Binder Residues Facing Arg90 and the Adjacent Strand of bS6c

Arg90 was the most distinctive residue of the target site: a positive charge at the head of an otherwise hydrophobic stretch of strand, Phe91, Leu92, Val93 and Phe94. The target was the small ribosomal subunit protein bS6c from the diatom Phaeodactylum tricornutum, and the sequence used may be one domain of it. Beside that strand lay the target's Glu8 and Met10, and a loop containing Tyr53 and Ile55 bordered the site.

Target sequence: MPLLRKYEIMILLTEEFNDSELKTWVFNYAKNLRKFSVCDISVISRGKHNLAYPIETKMKGNYIQLNFSSMPKYITNFSKTLKMDSNVLRFLVFNKQL

The binder was a minibinder of 78 residues. Its strand 2 ran along the target strand, where the backbone of Leu15 paired with that of Val93 and Asn95. Its helix 2 lay across the same surface: Thr54 hydrogen-bonded to the target's Arg90, and Arg61 formed a salt bridge with the target's Glu8. Helix 3 touched the target's Tyr53 through Trp75.

Starting design: GKVELEEDKDGNMKLTKFDPEAVVKAVVKRRKQKLKEAKSDKEREDILKRYGLTMNILFMRWGDDKNAKMIRDLWENQ

A model of the two together, with the target as the first chain:
Amino acid sequence: MPLLRKYEIMILLTEEFNDSELKTWVFNYAKNLRKFSVCDISVISRGKHNLAYPIETKMKGNYIQLNFSSMPKYITNFSKTLKMDSNVLRFLVFNKQL
Amino acid sequence: GKVELEEDKDGNMKLTKFDPEAVVKAVVKRRKQKLKEAKSDKEREDILKRYGLTMNILFMRWGDDKNAKMIRDLWENQ
Repeated sequence: MPLLRKYEIMILLTEEFNDSELKTWVFNYAKNLRKFSVCDISVISRGKHNLAYPIETKMKGNYIQLNFSSMPKYITNFSKTLKMDSNVLRFLVFNKQL
Repeated sequence: GKVELEEDKDGNMKLTKFDPEAVVKAVVKRRKQKLKEAKSDKEREDILKRYGLTMNILFMRWGDDKNAKMIRDLWENQ
């Protein structure tokens, strides 16, 4: 059995997405996750909220929580995809497996 | 429990524990360390921006219960 780790990725996206664009973004990223043979994918939209700490002119952001299980090597590839996405302001990866 | 931070060359953070207080303390400590090591005003501004965005995520993830006060206190008093 391959060694799988449980991950959570919290993603802060541009406030400029409307609901339709956000759904498209999520669909495409879930599709990308499936290409890496990840398991137990769940996506939680936390909604659009005011930033507790505004940055430059940004006052709001869209929050997405991704949960999945994956081999660690695929996290680097997925992180690179997120880093290259100009709609992603910041993300944090939590390795939830002890 | 304790939090272990893994940061790559590009500044992407990977956290190995899921304890709100421990994570926030580690992030605040790391920001303080990075600001001490900064060599220019531009580098300092980049650090403040990145860690501000990080704290927005942490506040969103854990900030809608009793953890909100703890997160704000640790961030603003450090």

All structures and effects described here were computed by models, and none has been measured at the bench. Each mutant was built from the best design so far, called the reference, and its changes were carried forward only if it replaced that reference.

1. The first mutant carried K14G, in strand 2 of the binder. No clear effect on affinity was predicted, and the reference was kept. Lys14 had lain against the target's Val93, whereas Gly14 only grazed it. Binder residues Phe18 and Met60 also lost their contacts with the target's Glu8 and Arg46. The original contact was probably worth little, since a charged lysine gains little from a hydrophobic valine.

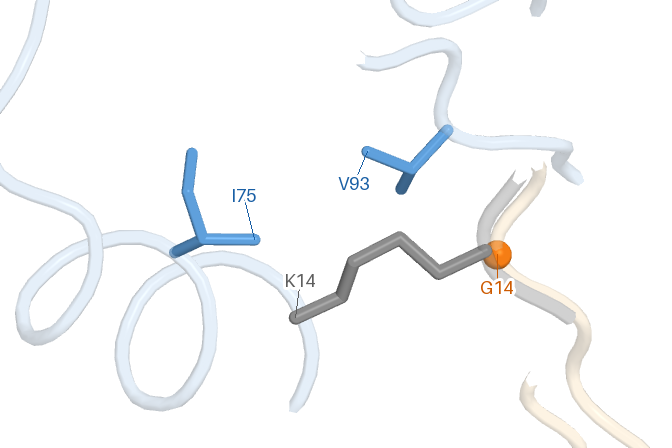
Close-up of K14G, with the old side chain in gray, the new residue in orange and the target's Ile75 and Val93 in blue. In every panel, a dashed line is a polar contact in that particular model; a bond that most other predictions lack is treated as absent in the text.

2. The next mutant carried L53I, in helix 2 of the binder. The change was expected to enhance affinity strongly, so this mutant became the reference and Ile53 was carried forward. Leu53 had touched the target's Ile55, Leu89 and Arg90; Ile53 touched Met59 and Arg90. In strand 2, the side chain of Asn12 now bonded to the backbone of the target's Phe91, and the backbone of Met13 paired with that same residue. The binder's Asp10 gave up its salt bridge with the target's Lys83, and its backbone took over the hydrogen bond to Arg90 that Gly11 had made. Leucine and isoleucine are equal in size and similarly hydrophobic, so the gain may owe more to the improved strand pairing than to the side chain itself.

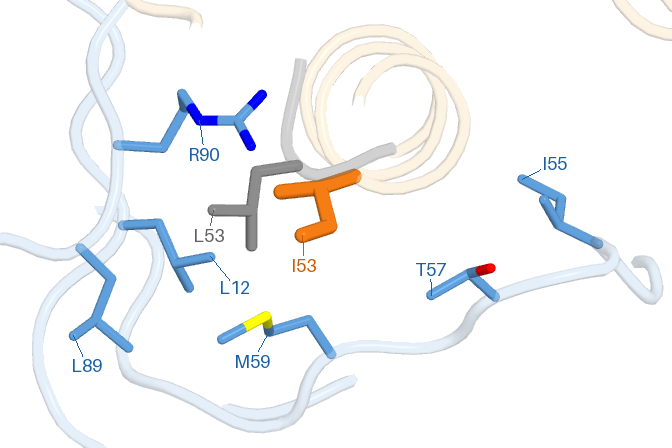
Close-up of L53I, with the target's Leu12, Ile55, Thr57, Met59, Leu89 and Arg90.

3. E76L altered helix 3 of the binder. The predicted effect was neutral, and the reference stayed in place. Glu76 had made no lasting contact with the target, while Leu76 rested on the target's Pro54. Elsewhere, the binder's Met60 lost its contact with the target's Leu51. One hydrophobic contact may simply have been exchanged for another.

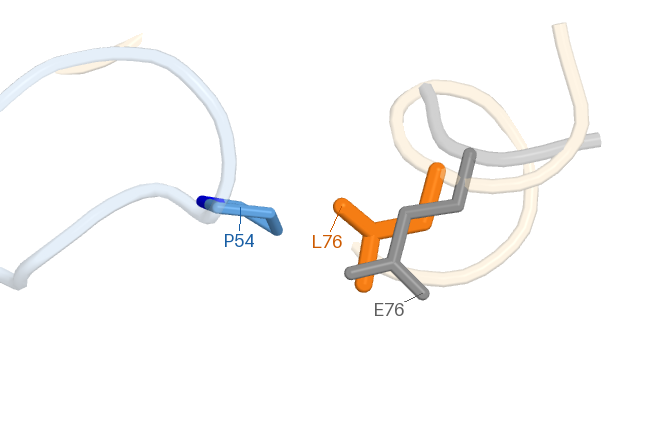
Close-up of E76L, with the target's Pro54.

4. In helix 2 of the binder, L58I was introduced. It was expected neither to help nor to hurt, and the reference was unchanged. Both side chains lay against the target's Leu92, and the binder's Asn56 additionally touched the target's Lys58. The near-equal result probably reflects the matching size and hydrophobicity of the two residues.

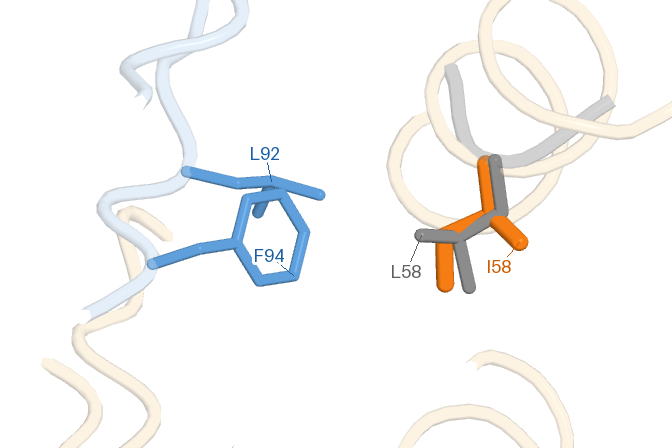
Close-up of L58I, with the target's Leu92 and Phe94.

5. This mutant combined I53T, T54V and R61K, all in helix 2 of the binder. Together they were expected to reduce affinity greatly, and the reference was retained. Thr53 touched the target's Ile55 and Arg90 and hydrogen-bonded to Arg90, a bond that Val54 could no longer make; Val54 kept only the contact with Leu92. Lys61 preserved the salt bridge with the target's Glu8 but exchanged Met10 and Gln65 for Phe94. The side chain of Asn56 moved its hydrogen bonds from the backbone of the target's Thr57 to that of Ala52 and Tyr53, while Phe18 lost Glu8 and Val23 lost Phe94. Since the main polar contacts were moved or kept, the contacts do not readily explain so large a loss, nor can it be assigned to one change.

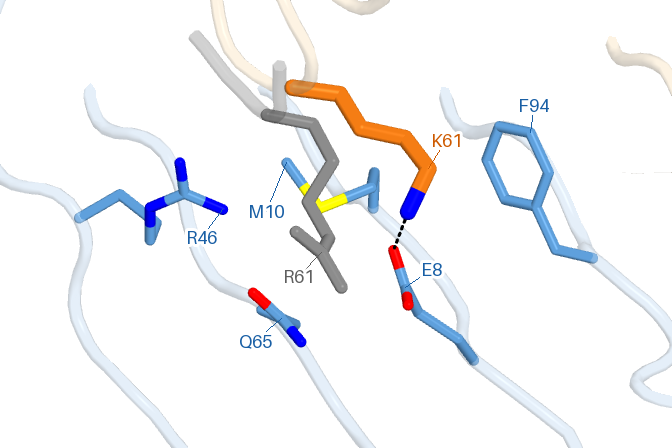
Close-up of R61K, with the target's Glu8, Met10, Arg46, Gln65 and Phe94.

6. F59I was made in helix 2 of the binder. Predicted affinity was essentially unchanged, so the reference was not replaced. Phe59 had rested on the target's Leu51 and Ile55; Ile59 kept both and added Tyr53. The loop seemed to accept a smaller side chain here, probably because it was still hydrophobic.

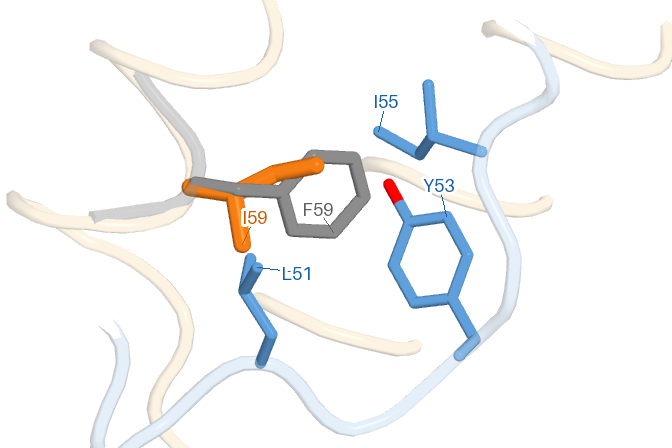
Close-up of F59I, with the target's Leu51, Tyr53 and Ile55.

7. L58F placed an aromatic ring in helix 2 of the binder. The predicted effect was again about nil, and the reference stood. Phe58 kept the contact with the target's Leu92 and gained Phe94. The binder's Trp75 reached the target's Tyr53, but Ile57 lost Tyr63 and Phe59 lost Leu51. The hydrogen bond from the Asn56 side chain moved from the backbone of the target's Thr57 to that of Tyr53. The wider reach of the larger ring was perhaps offset by these losses.

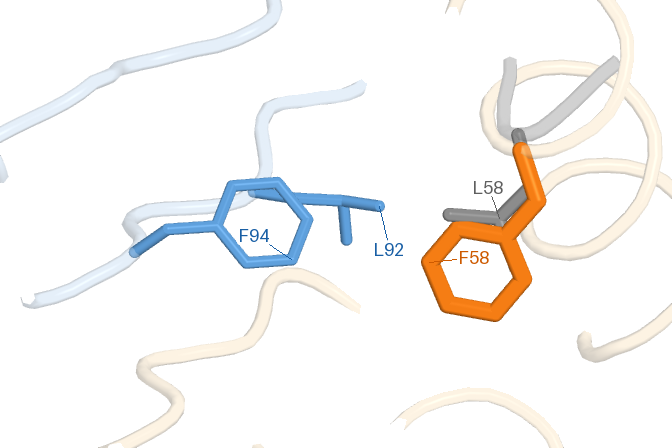
Close-up of L58F, with the target's Leu92 and Phe94.

8. Three changes were combined here: M13F in strand 2, F18T in the loop after it, and R61L in helix 2 of the binder. The predicted effect was strongly negative, and the reference was kept. Phe13 still touched the target's Leu92 and paired with the backbone of Val93, but no longer with that of Phe91. Thr18 only brushed Gln97, where Phe18 had covered Glu8, Phe94 and Lys96. Leu61 touched Met10 and Phe94 without the salt bridge to Glu8, which the binder's Lys17 made instead. The whole binder shifted on the target, and Ile53, Thr54 and Asn56 each lost a contact. That shift may underlie the loss, but no single change can be blamed.

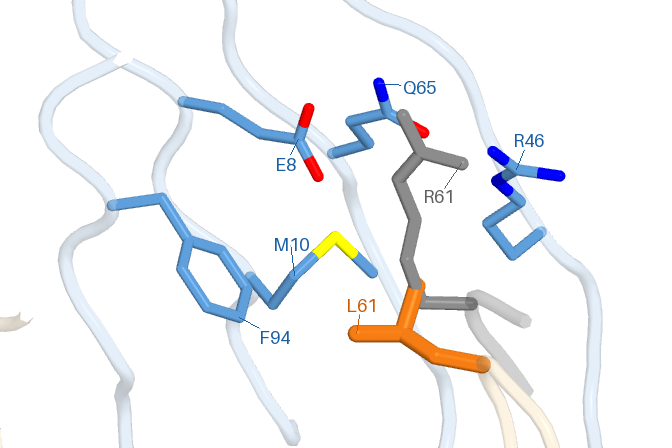
Close-up of R61L, with the target's Glu8, Met10, Arg46, Gln65 and Phe94.

9. F59M was tested in helix 2 of the binder. It was expected to leave affinity about where it was, and the reference did not change. Met59 kept the contact of Phe59 with the target's Leu51 but touched Tyr53 in place of Ile55. Methionine is also hydrophobic, which probably explains the tolerance.

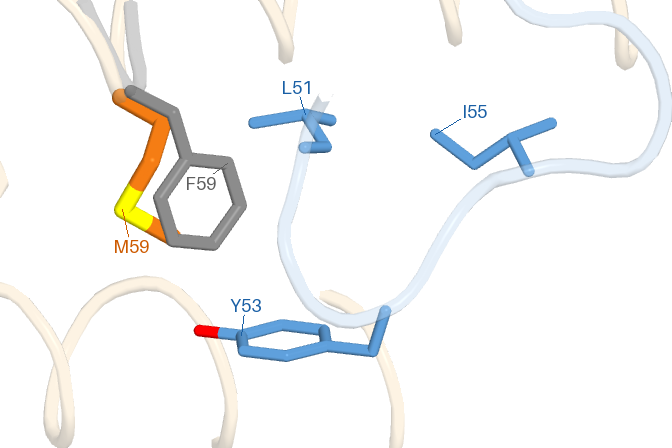
Close-up of F59M, with the target's Leu51, Tyr53 and Ile55.

10. F18A, in the loop after strand 2, was joined by T54I and M55H in helix 2 of the binder. The mutant was expected to hurt binding, and the reference was retained. Ala18 made no lasting contact, whereas Phe18 had touched the target's Glu8, Phe94 and Lys96. Ile54 still lay on Leu92 but lost the hydrogen bond to Arg90. Residue 55 was marginal in either form. The binder's Lys17 gained a contact with Phe94 and backbone pairing with Asn95, which did not compensate. The missing polar group at position 54 may have contributed, although the three changes were not separated.

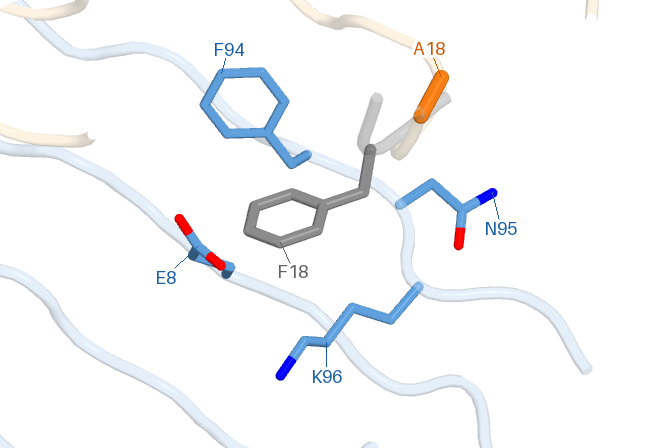
Close-up of F18A, with the target's Glu8, Phe94, Asn95 and Lys96.

11. M13V was made alone in strand 2 of the binder. It was expected to reduce affinity greatly, and the reference was kept. Val13 retained the backbone pairing with the target's Phe91 and Val93 as well as the contact with Leu92; the only recorded loss was between the binder's Phe59 and the target's Leu51. The contacts therefore do not account for the result. The shorter valine may have filled less space, but this remains a guess.

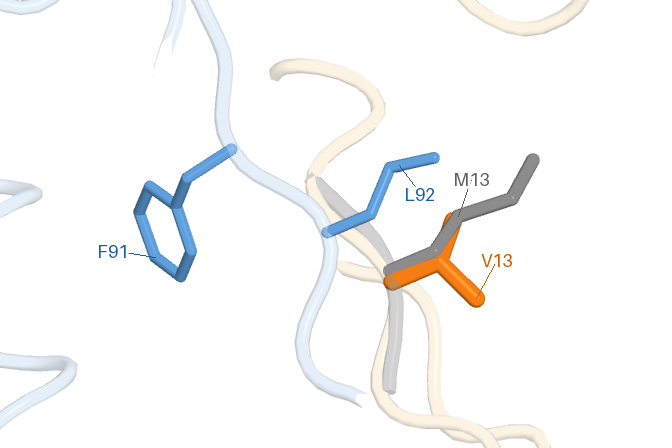
Close-up of M13V, with the target's Phe91 and Leu92.

12. This mutant joined K14L in strand 2, F18I in the following loop and I53K in helix 2 of the binder. The predicted effect was strongly negative, and the reference stayed. Leu14 lay on the target's Val93, as Lys14 had, and Ile18 kept Phe94 and Lys96 but lost Glu8. Lys53 touched Ile55 and Arg90 and gave up Met59. Elsewhere, Met13 lost its backbone pairing with Phe91, and Ile57 lost Tyr63. Repulsion between Lys53 and the target's Arg90 is a likely contributor, though the changes were not isolated.

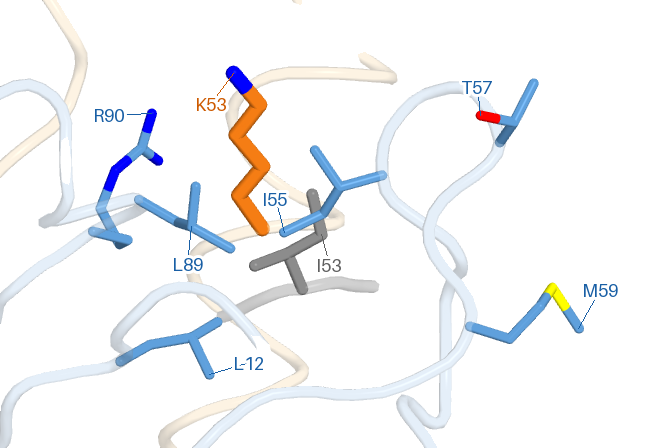
Close-up of I53K, with the target's Leu12, Ile55, Thr57, Met59, Leu89 and Arg90.

13. K17M in strand 2 was combined with T54R and R61T in helix 2 of the binder. Affinity was expected to fall sharply, and the reference was not replaced. In the reference, Lys17 only skimmed the target's Phe94, Asn95 and Leu98, Thr54 bonded to Arg90, and Arg61 paired with Glu8. The model could not place the new side chains reliably, so their contacts cannot be compared. Charge offers one possible reason: the mutant lost the positive partner of Glu8 and added a positive residue at the position that had faced Arg90.

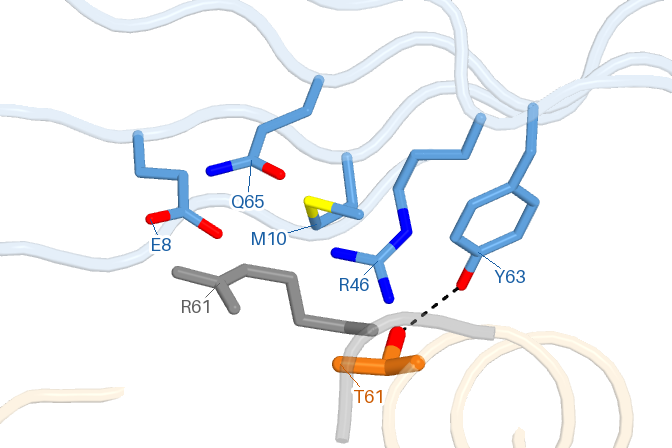
Close-up of R61T, with the target's Glu8, Met10, Arg46, Tyr63 and Gln65.

14. R61Q was tested by itself in helix 2 of the binder. The predicted effect was negative, and the reference was kept. Arg61 had formed a salt bridge with the target's Glu8 and touched Met10 and Gln65, despite the like charges of Arg46 and Lys96 nearby. Gln61 hydrogen-bonded to Glu8 and touched Met10 and Phe94, while the binder's Phe59 and Met60 both lost Leu51. A neutral glutamine cannot supply the charge that complements Glu8, which probably explains part of the loss.

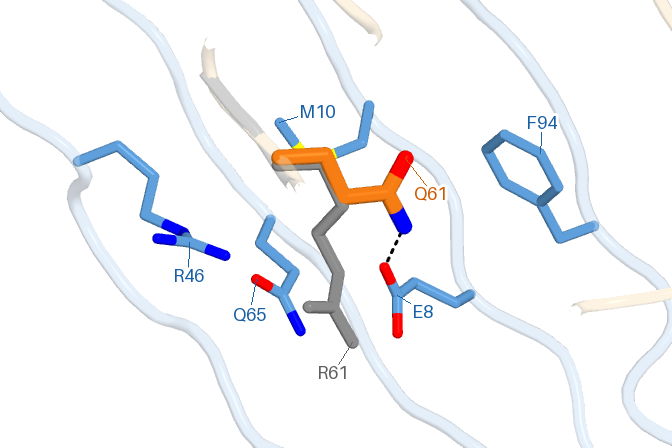
Close-up of R61Q, with the target's Glu8, Met10, Arg46, Gln65 and Phe94.

15. K17Y changed the end of strand 2 of the binder. It was expected to enhance affinity, so the mutant became the reference and Tyr17 was carried forward with Ile53. Lys17 had only grazed the target, but Tyr17 lay against Phe94, Asn95 and Lys96, and its backbone paired with Asn95 and Gln97. The binder's Leu15 and Thr16 gained Leu92 and Gln97, and the side chain of Asn56 bonded to the backbone of Ala52. In exchange, Phe18 lost its contacts with Glu8, Phe94 and Lys96. The aromatic ring probably suited the target's Phe94 better than a charged chain did.

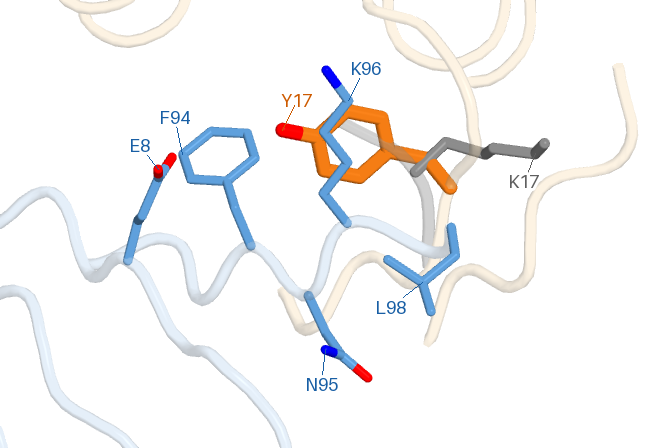
Close-up of K17Y, with the target's Glu8, Phe94, Asn95, Lys96 and Leu98.

16. G52S was introduced in helix 2 of the binder. No meaningful effect was predicted, and the reference remained. Gly52 had only skimmed the target's Tyr53, and Ser52 made no lasting contact. The hydrogen bond from the Asn56 side chain to the backbone of the target's Ala52 also disappeared. Position 52 was probably too marginal for a small polar group to matter.

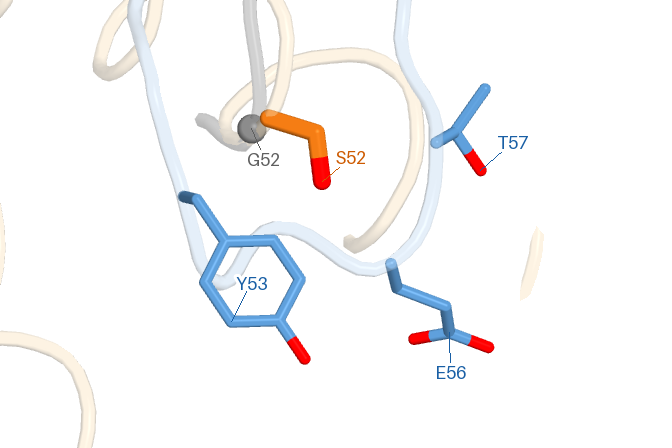
Close-up of G52S, with the target's Tyr53, Glu56 and Thr57.

17. K14L in strand 2 was combined with R72Y and E76L in helix 3 of the binder. The predicted effect was positive, and all three changes were carried forward in a new reference. Leu14 kept the contact of Lys14 with the target's Val93. Tyr72 rested on Tyr53, which Arg72 had not held, while residue 76 made no lasting contact before or after. The binder's Thr54 gained Leu92 as Leu15 lost it, and Asn56 moved its hydrogen bond from the backbone of Ala52 to that of Thr57. The new contact between two aromatic residues, Tyr72 and the target's Tyr53, may have helped, but the gain belongs to the combination.

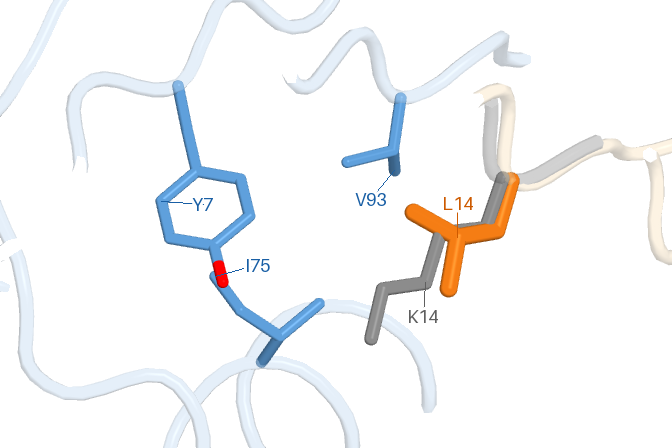
Close-up of K14L, with the target's Tyr7, Ile75 and Val93.

18. M13Y in strand 2 was joined by R50N and L58V in helix 2 of the binder. Together they were expected to hurt affinity badly, and the reference was kept. Tyr13 preserved the backbone pairing with the target's Phe91 and Val93 and the contact with Leu92. Asn50 kept its backbone hydrogen bond to Arg90 and added another. Val58 only skimmed Leu92 and lost Phe94, while the binder's Tyr17 lost Asn95 and its backbone pairing with Gln97. The smaller Val58 may have left the hydrophobic surface less well covered, but the share of each change is unknown.

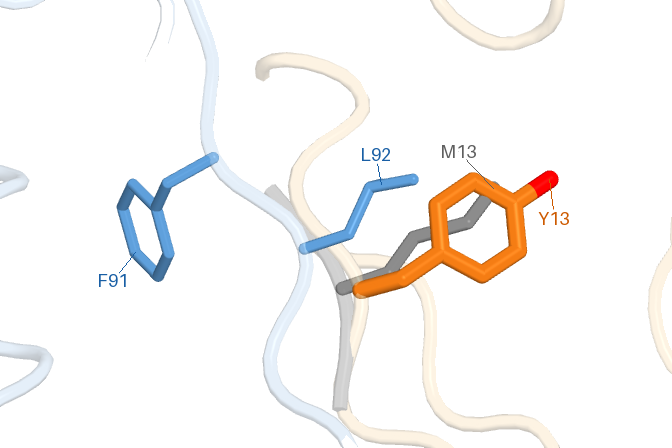
Close-up of M13Y, with the target's Phe91 and Leu92.

19. G11R was made alone at the start of strand 2 of the binder. The predicted effect was strongly negative, and the reference was unchanged. Gly11 had merely skimmed the target's Arg90 and Leu92. The side chain of Arg11 hydrogen-bonded to the backbone of Lys83, Asp85 and Val88 and lay against Lys83, while the binder's Asn12 lost its bond to the backbone of Phe91. The added hydrogen bonds were evidently not enough in the model, perhaps because a bulky positive residue was crowded against the target's Lys83.

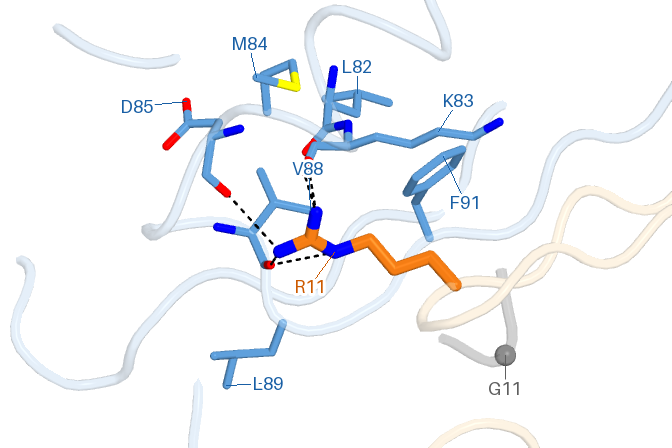
Close-up of G11R, with the target's Leu82, Lys83, Met84, Asp85, Val88, Leu89 and Phe91.

The overall best was therefore the mutant that joined K14L, R72Y and E76L to the earlier L53I and K17Y. It was expected to bind far more strongly than the starting design.

Final design: GKVELEEDKDGNMLLTYFDPEAVVKAVVKRRKQKLKEAKSDKEREDILKRYGITMNILFMRWGDDKNAKMIYDLWLNQ

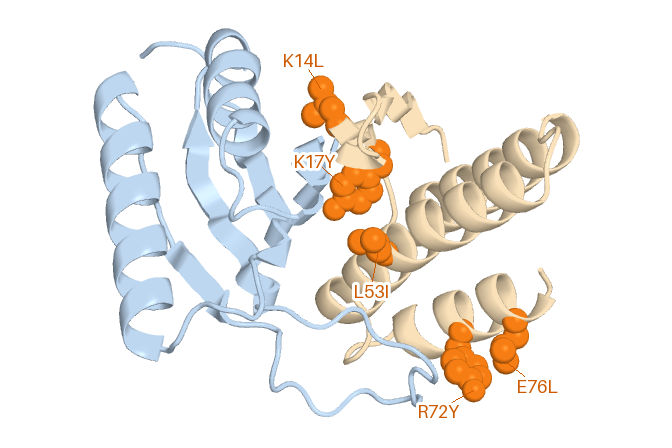
The whole final complex, with the target in pale blue, the binder in pale orange and the side chains that differ from the start as orange spheres.

For this target, the predictions favor a binder strand that pairs closely with the strand from Phe91 to Gln97. Position 13 is best left as methionine: valine alone was strongly unfavorable, and phenylalanine and tyrosine appeared only in losing combinations. Position 14 is tolerant, since glycine was neutral and leucine occurred in both a losing and a winning combination. At position 17, an aromatic tyrosine is favored beside the target's Phe94. Position 11 should stay small, and extra positive charge near Lys83 is best avoided.

On helix 2, isoleucine is favored at position 53, near the target's Met59 and Arg90; threonine and lysine there appeared only in losing combinations. Threonine at position 54 can both bond to Arg90 and touch Leu92, and every mutant that replaced it fared worse, though never by that change alone. Arginine is favored at position 61 to answer the charge of Glu8, as the loss with glutamine alone suggests. Positions 58 and 59 need hydrophobic side chains but tolerate several, with valine at 58 doubtful.

The evidence at position 18 is mixed. Its replacements all came in losing combinations, yet K17Y was favorable even though Phe18 lost contacts. On helix 3, tyrosine at position 72 is a reasonable partner for the target's Tyr53, but its own contribution was not isolated. Leucine at position 76 was neutral when tested alone.